Designing a minibinder against a bacterial relaxase

Relaxase target: MKTHTTNYKNTFIEVAEDSPVLQSEIPPLKRNRTLANIQYEMIAANPYKYSSDDVMFECFAIKNDISEVERSEARKEFFSKGQACFRSSALGKRYGFGIHHDAEGKVALYPVESTEYERFANDESVAHVKAMRTKRG

Starting binder: QEFDDEEEYLAFLMSQLKQIMPPEKLRKIRETGQAKEILENFMDDDEAAEHLEEFEREMDEYLNQ

Here is the predicted structure of the unmutated complex.
């Protein structure tokens, strides 16, 4: 069986190299909930409660109206194929949030302007990657 | 899965959709203007709008349009 994961452990995802933002922005609410809206709402209120996989599946389930009784089977199918990790999220690409994965893979957000962001960005005991670039420029 | 930029990500998404959807379903999505809604499962609406033409071009190439 092929089971995939989006989880990192003990890893800080920094804002994208090509991100112009110096101040974080709460993803604006629009006519329809965006992926960034769901991700922000889930993580900001619940630091280190959910893994990346939990958040990614929740986004999928909401966007596709997966019912509670269908979720267990839908989750198995969802992770039977490779899925993009939090490096793909607009939170780090556009909205100025660093994303920390703890030793258990649970996630929390840190605004790029915060002292906590700076501490993680300089912490040699965690792995560091950057959010995916939007485009070459 | 790791990608350096959004072009690589879009190519990956197209390859995944080909594996899970019959061409007839993809053609229906393309013909009824639902391609943006598909992209919005994988990126934010502004990002989906930025990549929609390329995504639709890849769908058309696959479907021989």
């Amino acid at each position: 069986m092929k089971t995939h994961t989006t989880n990192y452990k003990n890893t800080f995802i920094e804002v994208a190299e090509d991100s112009p933002v110096l101040q974080s922005e709460i993803p604006p609410l629009k006519r329809n909930r965006t992926l960034a809206n769901i991700q922000y709402e889930m993580i900001a209120a619940n630091p280190y409660k959910y893994s990346s996989d939990d958040v990614m599946f929740e986004c999928f389930a909401i966007k596709n109206d997966i019912s509670e009784v269908e979720r267990s089977e839908a989750r198995k199918e969802f992770f039977s194929k490779g899925q993009a990790c939090f490096r793909s999220s607009a939170l780090g690409k556009r909205y100025g949030f660093g994303i920390h994965h703890d030793a258990e893979g649970k996630v929390a957000l840190y605004p790029v302007e915060s002292t906590e962001y700076e501490r993680f960005a300089n912490d040699e005991s965690v792995a560091h990657v950057k959010a995916m670039r939007t485009k070459r420029g | 899965q790791e990608f350096d930029d959004e072009e690589e990500y879009l190519a990956f998404l197209m390859s995944q959709l080909k594996q899970i959807m019959p061409p007839e379903k993809l053609r229906k999505i393309r013909e009824t203007g639902q391609a943006k809604e598909i992209l919005e499962n994988f990126m934010d609406d502004d990002e989906a709008a930025e990549h929609l033409e390329e995504f639709e071009r890849e769908m058309d190439e696959y479907l021989n349009q």

Every structure and change in binding described here is computed, not measured.

How does the N41E/E50D design bind compared with the starting binder? It is predicted to bind more weakly. Originally, N41 in the binder's third helix hydrogen-bonds to target N64, and E50 in the fourth forms a salt bridge with target R94. Adding a charge or shortening a side chain could upset these pairings, but the variant cannot be placed reliably.

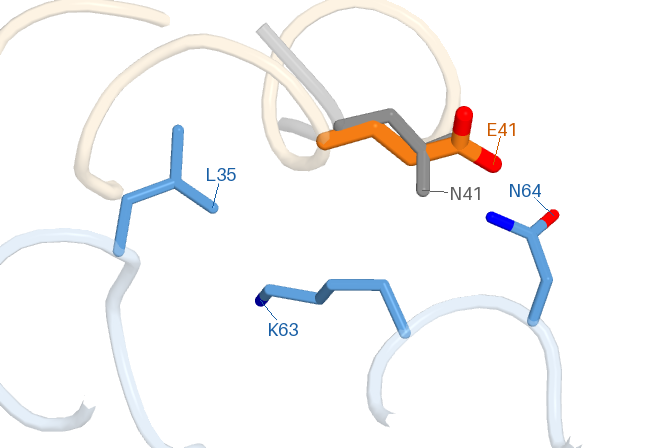
N41E laid onto the earlier pose near target L35, K63 and N64, with the old side chain gray, the new one orange and target residues blue. The close-ups each come from a single predicted structure, whose polar contacts are dashed; some don't hold up in repeat predictions, and the text doesn't count them.

Does F12W/I38Y strengthen binding over the starting binder? Yes, stronger binding is predicted, and this becomes the running best. In the first helix, F12 only grazes target G82, whereas the larger tryptophan rests against it, plausibly using the room beside a glycine. Position 38 makes no lasting target contact either way, though an effect on the fold remains possible.

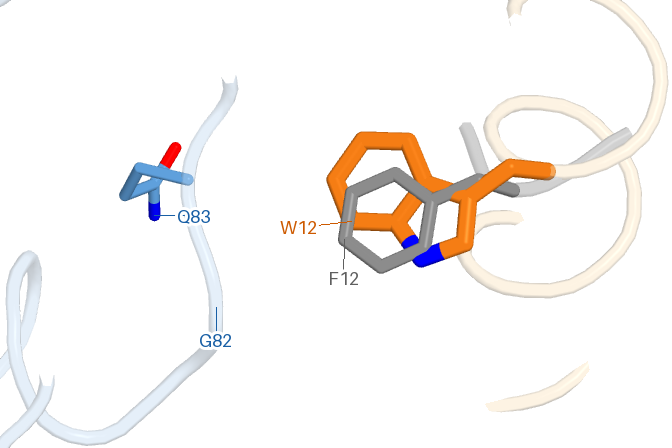
F12W beside target G82 and Q83.

Is binding lower or higher after F3Y/Y9F? Much lower, the prediction says. In the running best, F3 in the opening loop and Y9 in the first helix both lie against target A84 and M132. The mutations add a hydroxyl to one ring and remove it from the other. With no trustworthy placement for the variant, the cause is unclear.

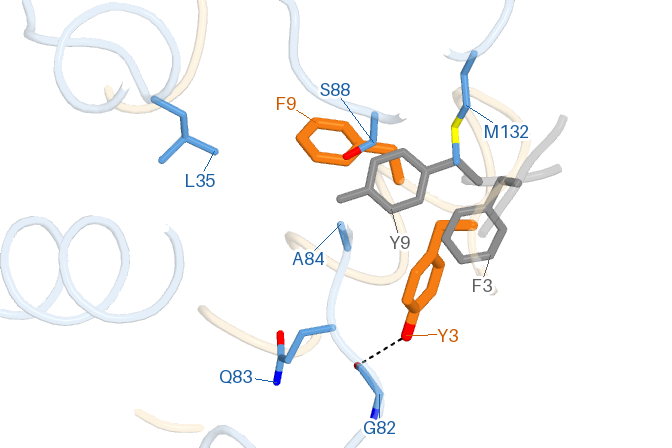
F3Y and Y9F near target A84, S88 and M132.

How does E2V/E6W compare with the running best? Its predicted binding is weaker. Binder E2 forms a salt bridge with target R87 and a hydrogen bond with target Y8, while E6, starting the first helix, pairs with target K93. Neither valine nor tryptophan can supply a negative charge, a likely cost, although the new arrangement is uncertain.

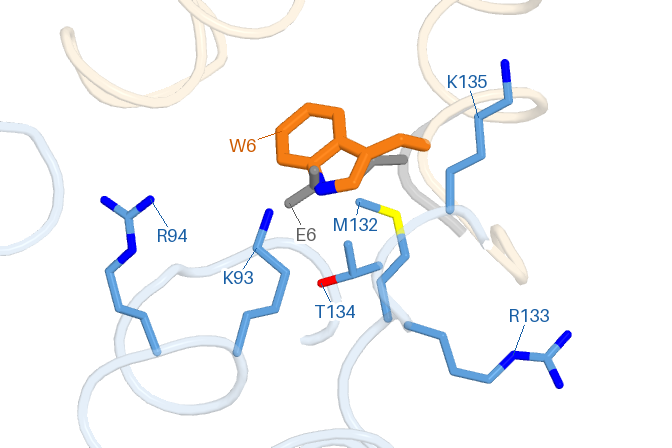
E6W near target K93, M132, R133 and T134.

Does Q1P/E40A bring stronger binding? No, predicted binding is about the same, and the running best stays. Proline at the binder's tip still touches target G82 but loses Q1's backbone hydrogen bonds to target Q83 and C85, which suggests they are dispensable. Binder position 40 only brushes target L35 and K63 with either residue.

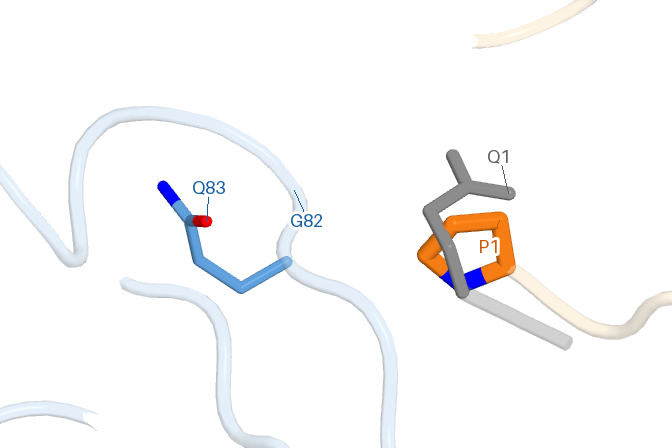
Q1P beside target G82 and Q83.

Is binding lower or higher after F3Y/I20N? Far higher in the prediction, making this the new running best. Binder Y3 keeps the phenylalanine's contact with target M132 and adds a hydrogen bond to the backbone of target C85. In the first helix, N20 settles against target K81, which I20 hardly reached. Both look useful, but F3Y also appeared in a much weaker design, so its value may depend on its company.

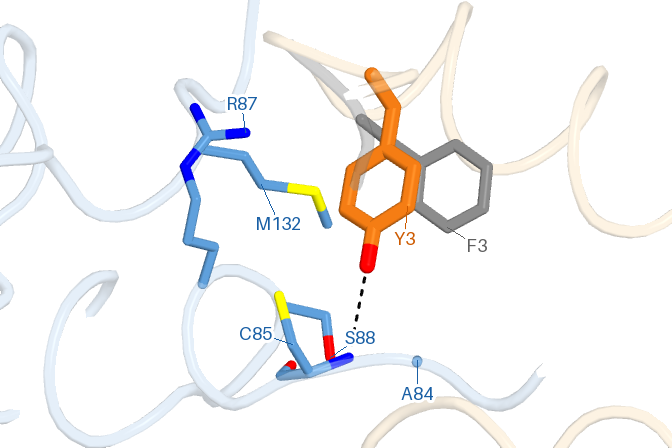
F3Y among target A84, C85, R87, S88 and M132.

How does D5T/Y9F bind relative to the running best? More weakly, by prediction. In the opening loop, binder D5 lies against target R133, K135 and R136 and forms a salt bridge with R133. Neutral threonine only touches R133. Binder F9 keeps the tyrosine's contacts with target A84, S88 and M132, so the lost charge is the more visible suspect.

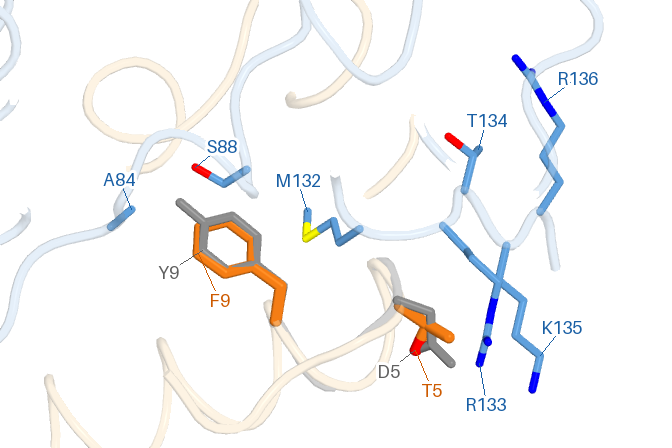
D5T and Y9F with target A84, S88, M132, R133, K135 and R136.

Does E8M/Y9V improve on the running best? No, predicted binding weakens sharply. Binder E8 has no persistent target contact, but Y9 covers target A84, S88 and M132. Valine is probably too short to replace that ring and is less suited to a helix, though the variant gives no dependable structure to check.

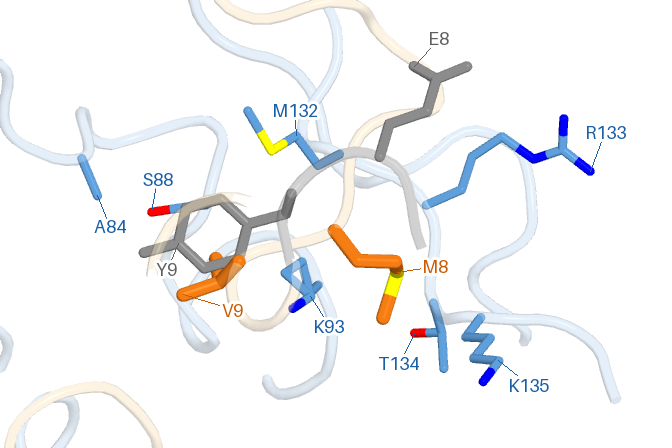
Y9V and E8M near target A84, S88, M132 and R133.

Is binding lower or higher after E40L/F42M? It is computed to be far lower. Both residues sit in the binder's third helix, with E40 skimming target L35 and K63, and F42 skimming target L35 and Q83. Such light contacts do not explain the drop, and the variant's position is unresolved.

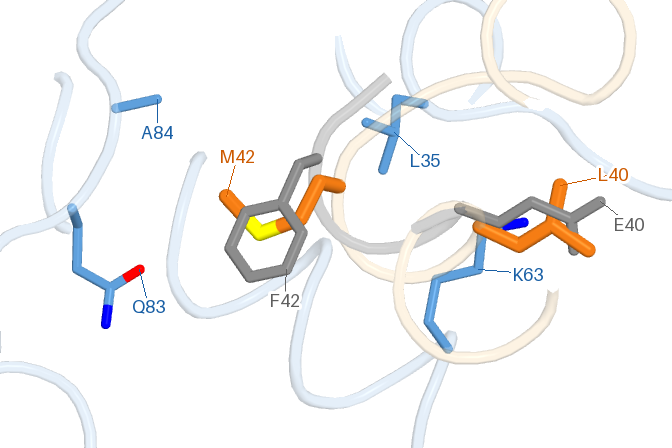
F42M and E40L laid onto the earlier pose near target L35, K63, Q83 and A84.

How does D5R/D44V fare against the running best? It is predicted to bind much more weakly, with no reliable placement. Arginine at binder position 5 would face the like charge of target R133. D44, in the loop before the fourth helix, hydrogen-bonds to the backbone of target L35 and A36, which a valine side chain cannot do. Either change could be costly.

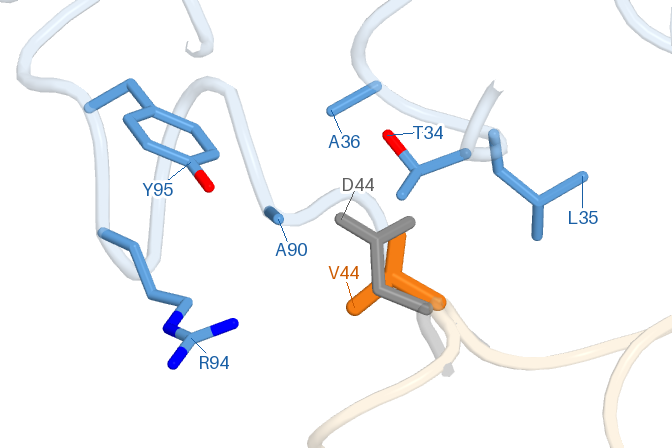
D44V laid onto the earlier pose near target T34, L35 and A36.

Does Y3F/E6Q bring stronger binding? No, predicted binding weakens. Binder F3 still meets target M132 but loses the hydrogen bond to target C85. Binder Q6 keeps its backbone link to target R133, yet offers target K93 a hydrogen bond in place of a salt bridge. The shapes hardly change, suggesting that the hydroxyl, the charge or both matter.

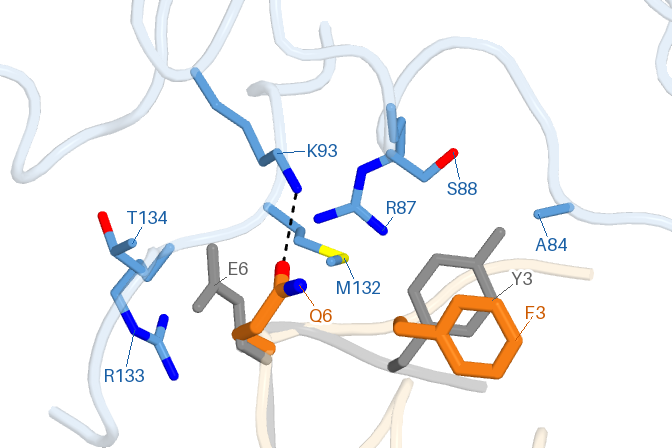
E6Q and Y3F with target A84, R87, K93, M132 and R133.

Is binding lower or higher after Q1D/W12V? Far lower, according to the prediction. In the running best, Q1 hydrogen-bonds to target Y8 and touches target R87, while W12 spreads across target G82, Q83 and A84. Valine would probably leave much of that stretch uncovered, but the variant's contacts are uncertain and Q1D may contribute.

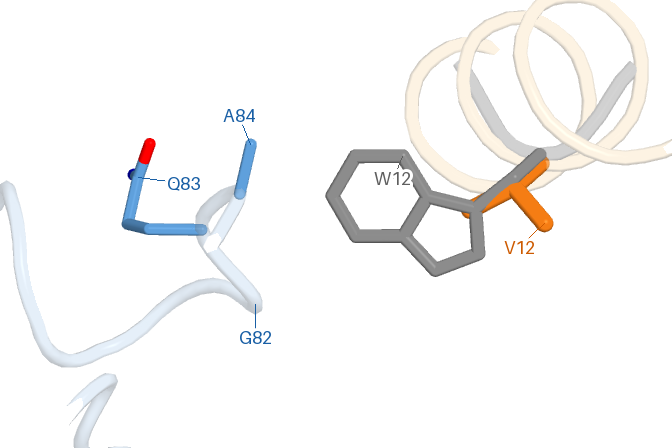
W12V laid onto the earlier pose beside target G82, Q83 and A84.

How does D5M/Y9L compare with the running best? Its predicted binding is much weaker. Methionine cannot form binder D5's salt bridge with target R133, and leucine lacks the flat face that Y9 presents to target A84, S88 and M132. No convincing arrangement emerges, but hydrophobic character alone seems insufficient for this pair of positions.

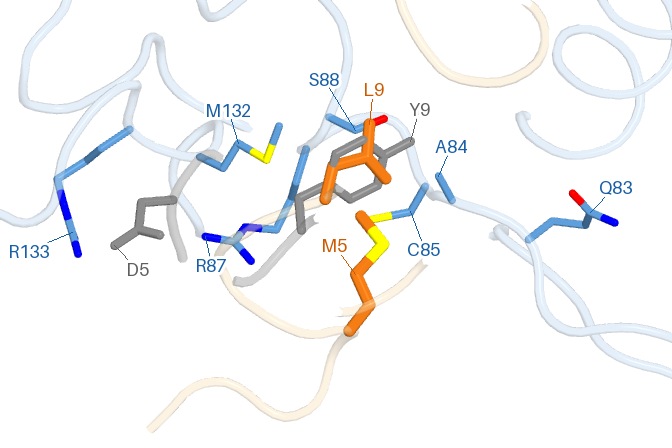
D5M and Y9L laid onto the earlier pose near target A84, S88, M132 and R133.

Does D5Q/N41M strengthen binding? No, a large loss is predicted, and how the variant sits is unclear. Glutamine keeps binder position 5 polar but removes the charge facing target R133. Methionine at position 41 gives up the amide that hydrogen-bonds to target N64. The effects cannot be separated.

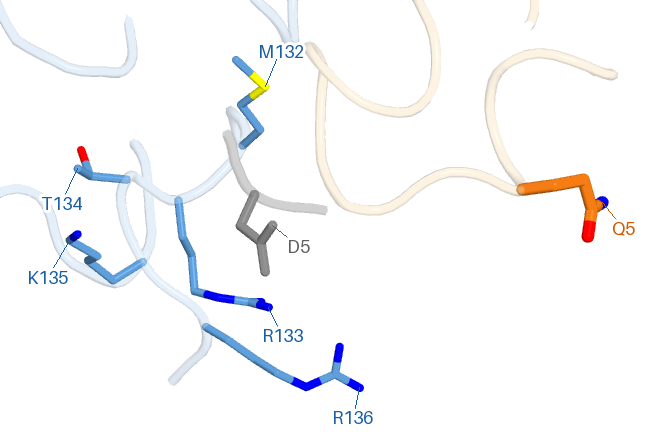
D5Q laid onto the earlier pose near target R133, K135 and R136.

Is binding lower or higher after F42Y/H51N? Higher in the prediction, and this becomes the running best. Binder Y42 stays lightly against target L35 and Q83 and now grazes A84. In the fourth helix, N51 just reaches target K135, where H51 had no stable contact. These touches explain little, so the gain may be indirect: binder E47 gains a salt bridge with target R94, and Y3 now meets target S88.

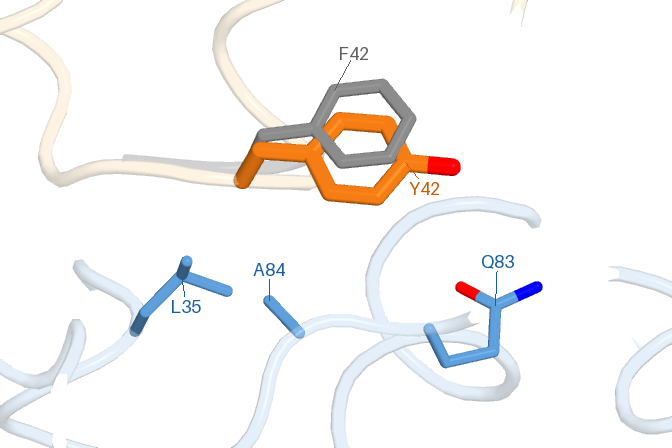
F42Y near target L35, Q83 and A84.

How does E7D/Y9F bind compared with the running best? About equally well, by prediction, so neither mutation is kept. In the first helix, D7 forms a salt bridge with target K135, while E7 had no regular partner. Binder F9 preserves the contacts with target A84, S88 and M132. The tyrosine's hydroxyl may be dispensable here, or the new bridge may offset its loss.

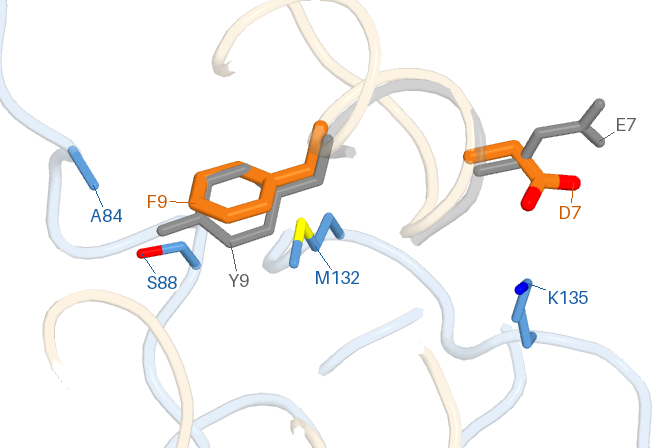
Y9F and E7D with target A84, S88, M132 and K135.

Does D5T/Q16N bring stronger binding? No, it is predicted to weaken. Binder T5 loses the salt bridge with target R133 and only brushes that residue and M132. In the first helix, N16 hydrogen-bonds to the backbone of target G82, which Q16 merely skimmed. The new bond apparently does not make up for the lost charge pair.

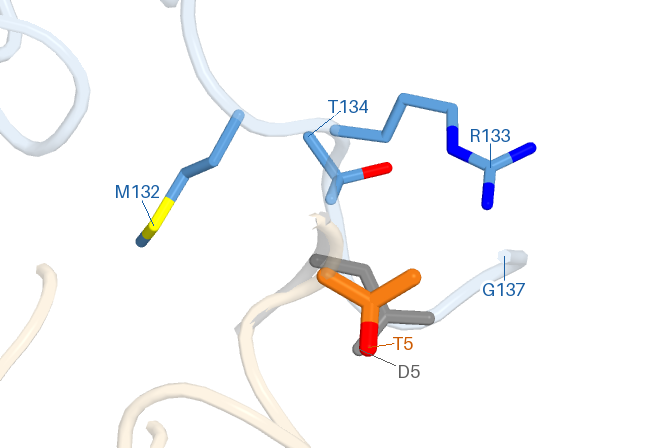
D5T near target M132, R133 and T134.

The best design overall carries F12W/I38Y, F3Y/I20N and F42Y/H51N. It has a confidently modelled interface and is predicted to bind far better than the starting binder.

Final binder: QEYDDEEEYLAWLMSQLKQNMPPEKLRKIRETGQAKEYLENYMDDDEAAENLEEFEREMDEYLNQ

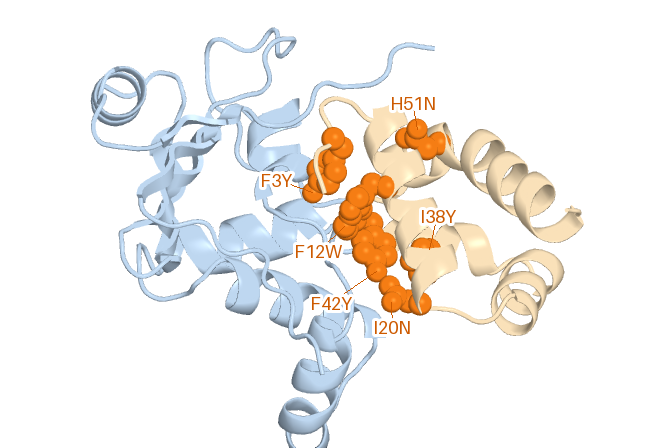
The final complex, with the target pale blue, the binder pale orange and side chains that differ from the start as orange spheres.

For this target, the predictions favor aromatic rings surrounded by acidic side chains, though paired mutations leave each residue's share uncertain. Binder Y3, Y9 and W12 cover the surface formed by target G82 to C85, S88 and M132, with Y3 also hydrogen-bonding to the backbone. Among the binder's acids, D4 pairs with target R87, D5 with R133, E6 with K93, D45 with K63, D46 with R94, and E47 with both K93 and R94. Small polar residues complete the interface: binder N20 against target K81, N41 bonded to N64, and D44 bonded to the backbone of L35 and A36.

The predictions argue against replacing the rings at binder positions 9 and 12 with smaller aliphatic side chains, removing the negative charge at 5 or 6, or disturbing the hydrogen bonds at 41 and 44. Even the lightly touching position 42 seems safest kept aromatic.